# Nanobody substitutions against an anti-sigma factor antagonist

The starting design is a nanobody with no reliably predicted position on its target, an anti-sigma factor antagonist from Kibdelosporangium phytohabitans. All structures and effects here are computed predictions; binding was never measured.

Target: MKQLLRIAAGQVRAAWVLSVAGEIDLSTVDQLDKAVVAAVNEAAGGLVVLDLTEVTFLSSNGMASLLQGNELAATAGIDVRVVVAASGAVRRALEITGLMEFLAIYPTLSDALTL

Starting design: QVQLQESGGGLVMTGGSLRLSCAVSGRTFSLITFAWFRQAPGKEREFVSGMVLPRDLTYSADSVKDRFTISRDKTKNTVYLQMNSLKPEDTAVYYCAARDASRGRSTSVRDRNYYWGQGTQVTVSS

The two are predicted to dock like this:
Amino acid sequence: MKQLLRIAAGQVRAAWVLSVAGEIDLSTVDQLDKAVVAAVNEAAGGLVVLDLTEVTFLSSNGMASLLQGNELAATAGIDVRVVVAASGAVRRALEITGLMEFLAIYPTLSDALTL
Amino acid sequence: QVQLQESGGGLVMTGGSLRLSCAVSGRTFSLITFAWFRQAPGKEREFVSGMVLPRDLTYSADSVKDRFTISRDKTKNTVYLQMNSLKPEDTAVYYCAARDASRGRSTSVRDRNYYWGQGTQVTVSS
């Protein structure tokens, strides 16, 4: 059975990176929430990067999850950077909803890893 | 305005349990975070456990992760901290805190937009 959402995690330089692929919606958002909680617990260097460049769909539930994860990390003293390609469905969804200003958005993983 | 009042502190033996309560009143509809902090004599206030609304995502500091649990009762507007397997190093004044919605990046645990309770003393004896 094909997974709708795949998440890989690992340390890259000073950041704990979550690489997310697939669809973020009501049926998968709990998986994302759990991964973000785990990333906040693992981020020894104080930085989590959410790489969404392989995400193909982002629902309103998914956008709420990103905001909650950002707040969770901030409360724990962890910075969050989000990688969203310069174009595409995910970026458009964040632009239309006005959420670009509430998240630290970077166009590439390389940009998000630059201190 | 939001007001927070802690209760349930006291003296307890090592290995014992205690449940702290935090009554939340005032304009609570915009709150997005509840948290417990503690401050031992001569030390800086430190984070203990937090909860992010509305889906109540929770996490706790490593030192208490398997022993302390944050929860709430929406009908009573009360936040709890269940403390199990208490140790002498848990001795501190415990503070309940809450945060309003923020429109922008959150970058620090020292965000000064928290509302704070007055604290309740927990003392764990040998």

Numbering runs sequentially along each chain. Each round alters the parent, the best design so far.

## Round 1

Q: What does Thr33Ile + Tyr59Ser do in CDR1 and CDR2, where neither original residue has a defined partner?

A: The pair is predicted to weaken binding and is dropped. Placement remains uncertain, so contacts offer no explanation.

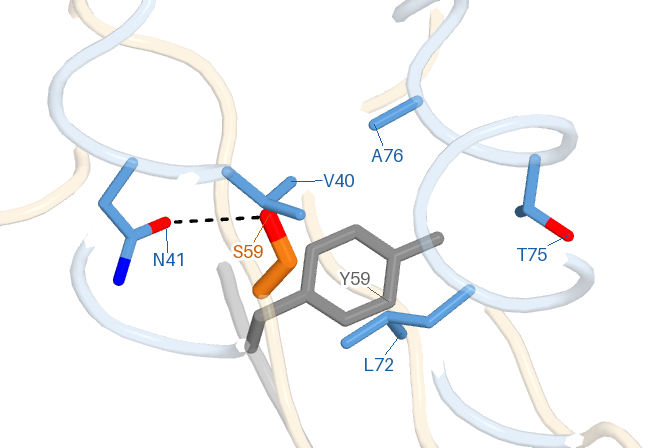
Tyr59Ser near target Val40, Asn41 and Leu72, with the old side chain gray, the new orange and target residues blue. Here and below, any dashes link polar atoms that lie close in one sampled model; some don't hold up in repeat predictions, and the text doesn't count them.

## Round 2

Q: Ala101 in CDR3 also lacks a defined partner. What follows from Ala101Pro?

A: Predicted affinity holds level, and the parent stays. Proline restricts the backbone, but no reliable pose emerges.

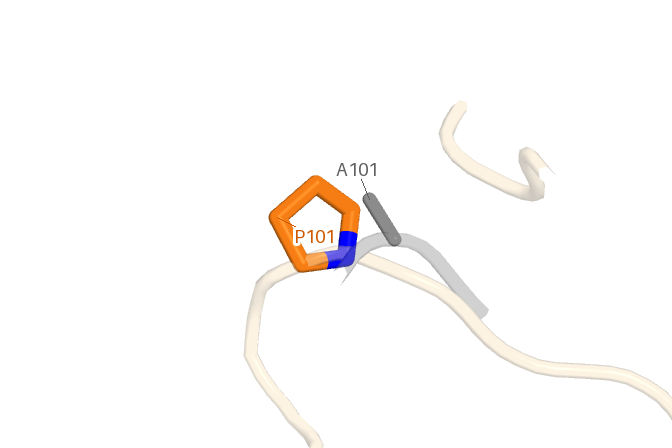
Ala101Pro, with no target residue close enough to draw.

## Round 3

Q: How does Val109Ala fare, at another CDR3 position without established contacts?

A: It ranks better and becomes the parent. The nanobody now settles with Ala109 against target Gly77, where a small side chain may ease the approach.

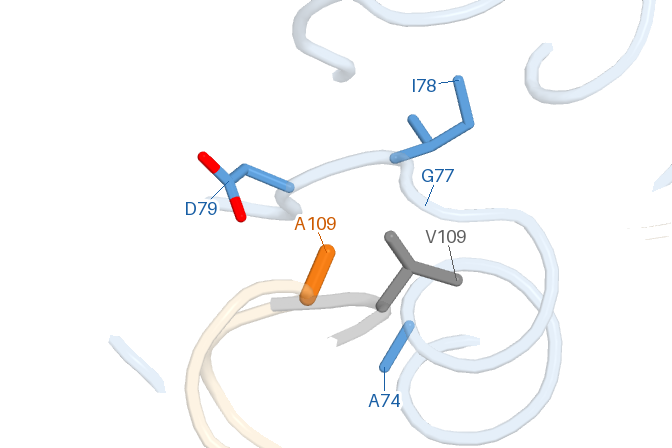
Val109Ala near target Ala74, Gly77 and Asp79, with the old binder overlaid on the new pose.

## Round 4

Q: Tyr59 rests against target Val40, Asn41, Leu72 and Ala76, while Ala101 has no consistent contact. What about Tyr59Leu + Ala101Pro?

A: Predicted affinity rises sharply, and both are kept. Leu59 meets target Val40 and Leu72, and Pro101 grazes target Glu71 and Phe102. Leucine may suit that hydrophobic patch, and proline may steady the docked loop, but their contributions cannot be separated.

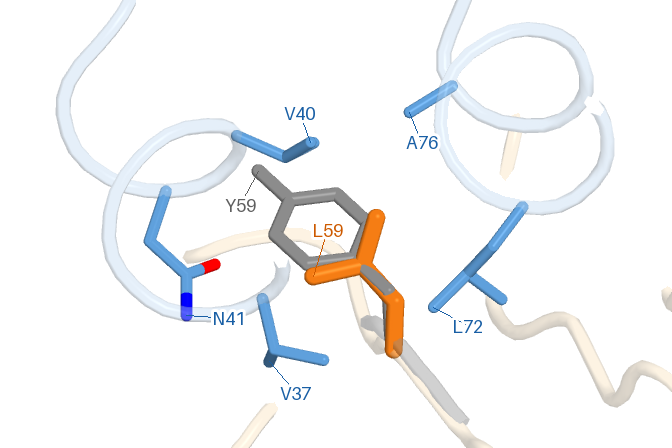
Tyr59Leu beside target Val40, Asn41, Leu72 and Ala76.

## Round 5

Q: Leu57 in CDR2 lies against target Asp33, Val37 and Leu72. What does Leu57Asp do?

A: The modelled interface deteriorates greatly, so leucine stays. Asp57 only brushes target Gln68 and Leu72. It probably sacrifices hydrophobic contact while bringing negative charge near the target's Asp33.

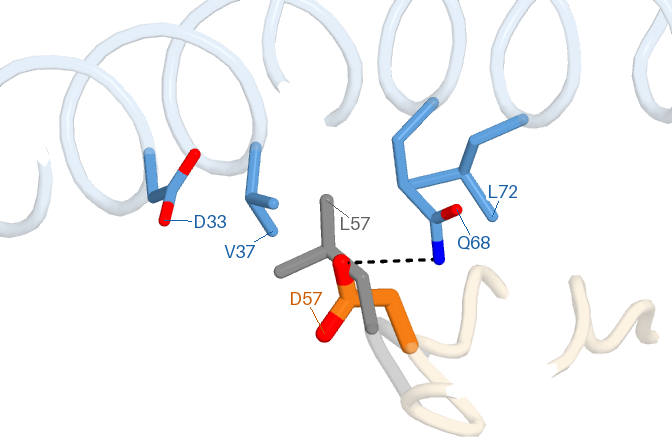
Leu57Asp among target Asp33, Val37, Gln68 and Leu72.

## Round 6

Q: Pro54 in CDR2 just reaches target Gln68. How does Pro54Val compare?

A: It ranks worse and is discarded. Valine touches just as lightly, but binder residues 52 and 53 lose backbone hydrogen bonds to target Gln68, and Thr33 loses its bond to target Glu71. Despite new contacts from binder Arg55 and Thr33, proline's hold on loop shape seems to matter more.

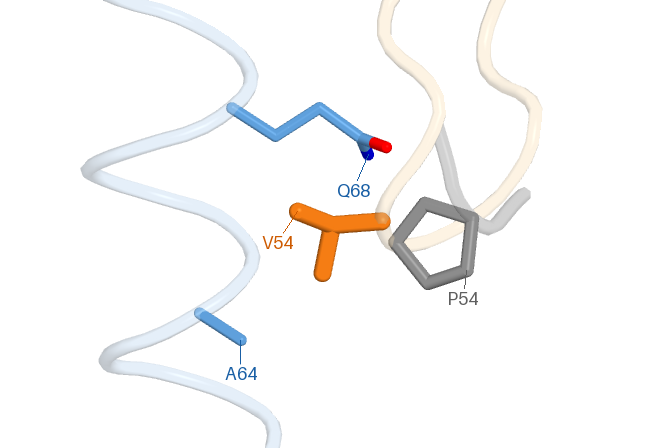
Pro54Val near target Ala64 and Gln68.

## Round 7

Q: Val52 in CDR2 nestles against target Gln68, Glu71 and Leu72, with a backbone hydrogen bond to Gln68. What happens with Val52Asn?

A: This is predicted to impair binding, and valine remains. Asparagine keeps those neighbours, but the hydrogen bond now runs from its side chain to the target's Gln68 backbone. Its amide may fit less well than a compact, branched side chain.

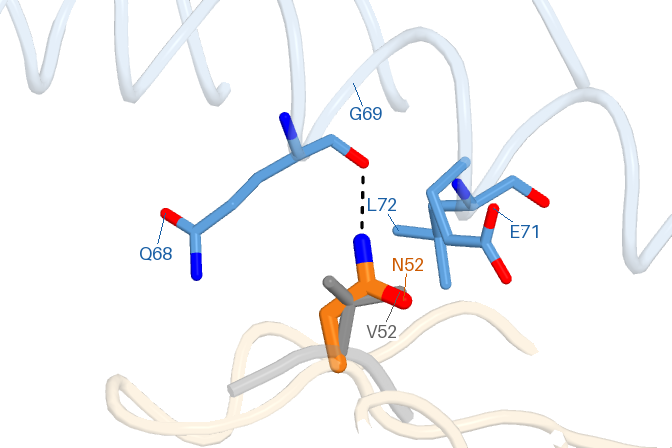
Val52Asn beside target Gln68, Glu71 and Leu72.

## Round 8

Q: Ser108 in CDR3 skims target Asp79. What is the effect of Ser108Asp?

A: The ranking is essentially unchanged, and the parent stands. Like charges now sit close together, but solvent exposure or added contacts from binder Thr33 may offset the repulsion.

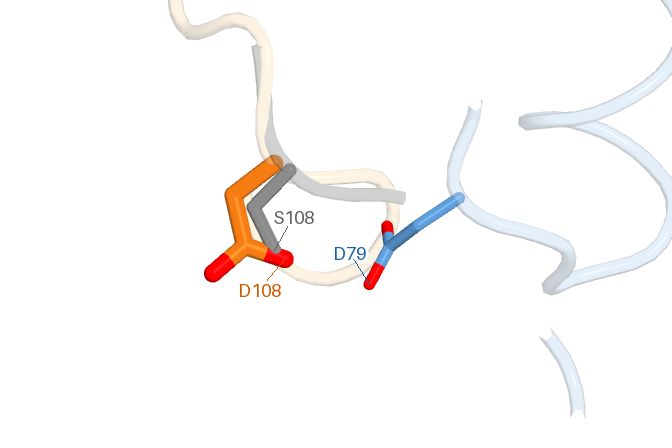
Ser108Asp next to target Asp79.

## Round 9

Q: Arg55 in CDR2 forms a salt bridge with target Asp33 and a hydrogen bond with target Gln68. How does Arg55Val do?

A: Predicted affinity falls, so arginine is retained. Valine merely grazes target Gln68, and binder Val52 loses its backbone bond there. Arginine's reach and charge are probably both missed.

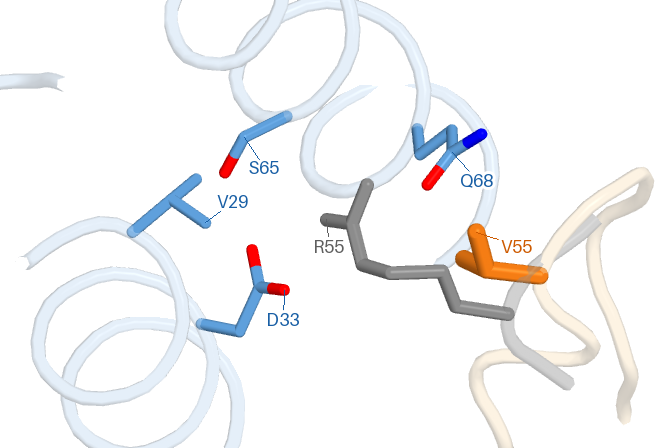
Arg55Val with target Val29, Asp33, Ser65 and Gln68.

## Round 10

Q: Ala109 now contacts target Ala74 and Gly77, and its backbone bonds to target Asp79. What does Ala109Thr change?

A: Predicted binding is much the same, and alanine stays. Threonine keeps only a light touch on target Ala74, suggesting those contacts are dispensable. Since threonine is about valine's size, bulk alone cannot explain round 3.

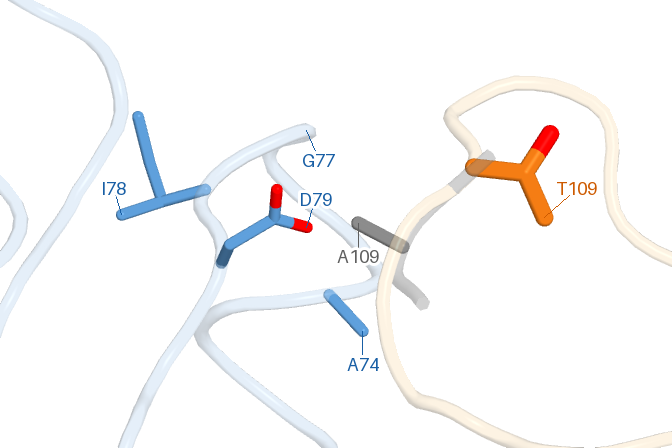
Ala109Thr near target Ala74, Gly77 and Asp79.

## Round 11

Q: Asp56 in CDR2 brushes target Gln68, and Ala109 sits as before. What comes of Asp56Ser + Ala109Asp?

A: The design ranks alongside the parent without replacing it. Neither new residue holds a steady contact, and binder Thr107 leaves target Leu103 and Ala104. A new hydrogen bond from binder Ser106 to target Glu71 may help compensate.

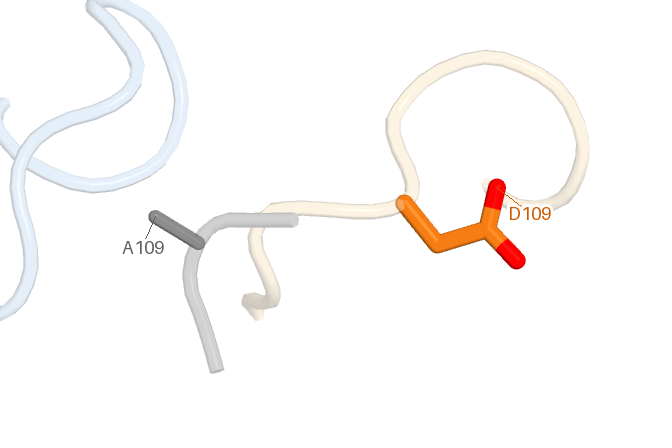
Ala109Asp, with the old binder overlaid on the new pose and no target residue close enough to draw.

## Round 12

Q: In CDR3, Arg99 forms a salt bridge with target Glu71, and Thr107 leans on target Leu103 and Ala104. How does Arg99Lys + Thr107Val fare?

A: The pair is predicted to weaken binding severely and is rejected. Lysine preserves the bridge, but Val107 shifts to skim target Ala74, Gly77 and Asp79, and binder Ala109 loses its contacts. The loop apparently rearranges, and either substitution could be responsible.

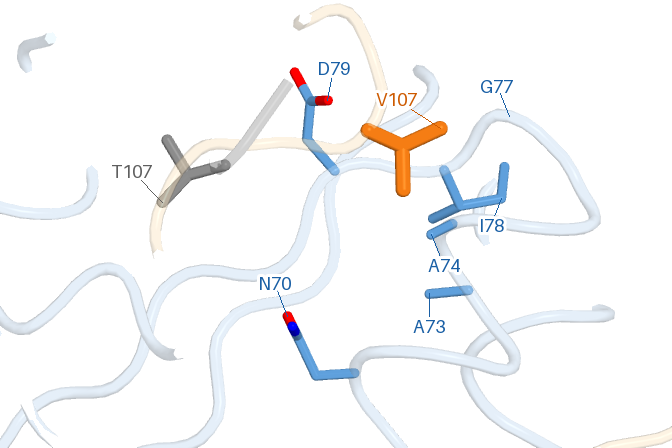
Thr107Val near target Ala74, Gly77 and Asp79, with the old binder overlaid on the new pose.

## Round 13

Q: Val52 still adjoins target Gln68, Glu71 and Leu72. What does Val52Thr do?

A: The modelled interface improves, giving a new parent. Threonine keeps valine's contacts and adds hydrogen bonds to the backbone and side chain of target Gln68. Binder Ile32, Arg55 and Pro101 also gain packing. Unlike asparagine, threonine adds polarity while preserving valine's shape, which likely explains the difference.

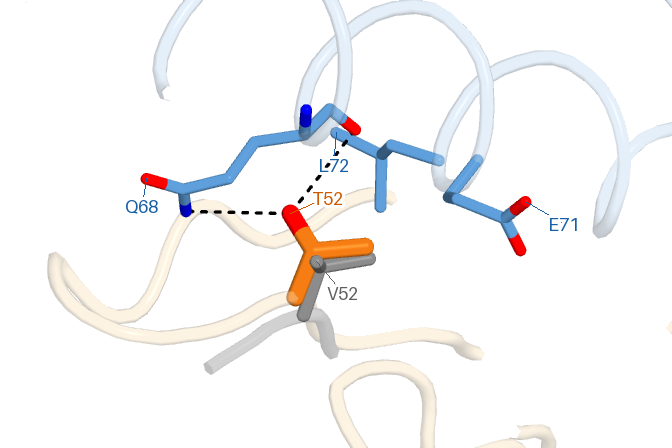
Val52Thr against target Gln68, Glu71 and Leu72.

## Round 14

Q: Thr107 rests on target Leu103 and Ala104. What follows from Thr107Phe?

A: Predicted affinity hardly moves, and threonine is kept. The ring extends contact to target Glu101 and Phe102, so the position appears to accept bulk without rewarding it.

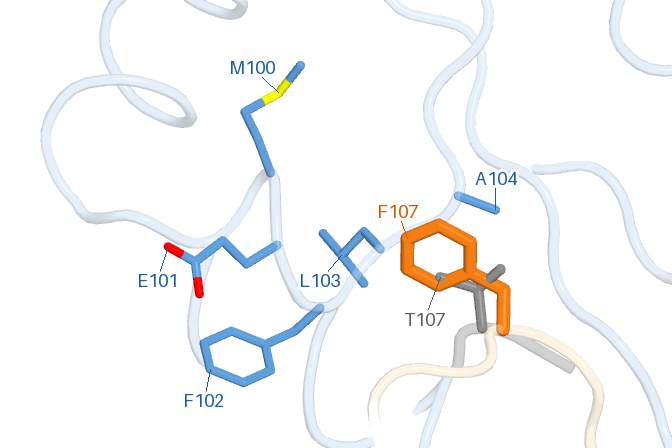
Thr107Phe alongside target Glu101, Phe102, Leu103 and Ala104.

## Round 15

Q: Ile32 in CDR1 contacts target Leu67 and Glu71, and Pro101 contacts target Phe102. What about Ile32Tyr + Pro101Ala?

A: This ranks far worse, and the parent stands. Tyr32 loses target Leu67, Ala101 only grazes target Glu71, and several CDR2 contacts disappear. An oversized ring, a looser CDR3 or both could be the cause.

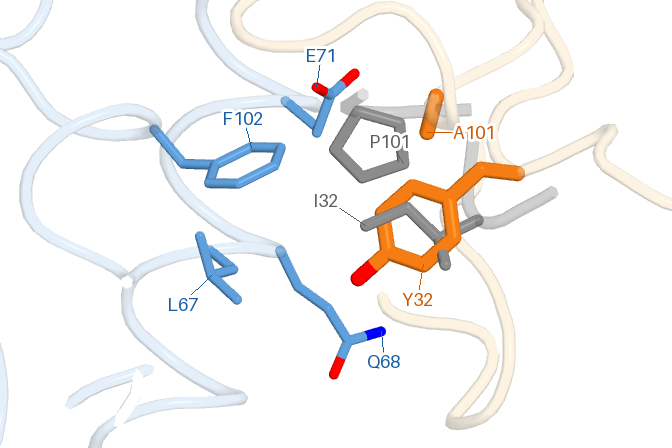
Ile32Tyr + Pro101Ala near target Leu67, Gln68, Glu71 and Phe102.

## What the predictions favor

The best design comes from round 13 and carries Val52Thr + Tyr59Leu + Ala101Pro + Val109Ala. It ranks far better than the start, with a confidently modelled interface.

Final design: QVQLQESGGGLVMTGGSLRLSCAVSGRTFSLITFAWFRQAPGKEREFVSGMTLPRDLTLSADSVKDRFTISRDKTKNTVYLQMNSLKPEDTAVYYCAARDPSRGRSTSARDRNYYWGQGTQVTVSS

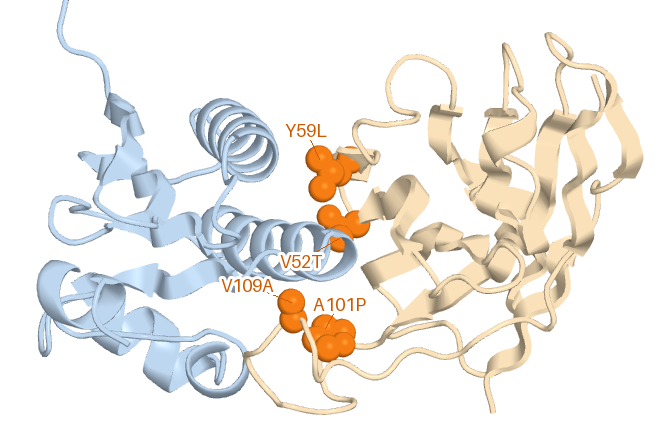
The final complex, target pale blue and binder pale orange, with side chains that differ from the start as orange spheres.

The predictions favor a CDR2 fitted to the target helix bearing Gln68, Glu71 and Leu72. On the binder, that means a compact, branched hydrogen bonder at 52, proline at 54, a long positive side chain at 55 for target Asp33, and leucine at 57 and 59 for the neighbouring hydrophobic surface. Binder Ile32 and Pro101 cover target Leu67 and Phe102, though the evidence for them comes from paired substitutions.

Binder Arg99 and Arg112 pair with target Glu71, and Arg105 with target Glu101, but none was tested alone. Binder positions 108 and 109 tolerate some variety, and 107 accepts an aromatic ring.

The models argue against aspartate at 57, asparagine at 52 and valine at 54, 55 or 109, as well as the combinations Arg99Lys + Thr107Val and Ile32Tyr + Pro101Ala.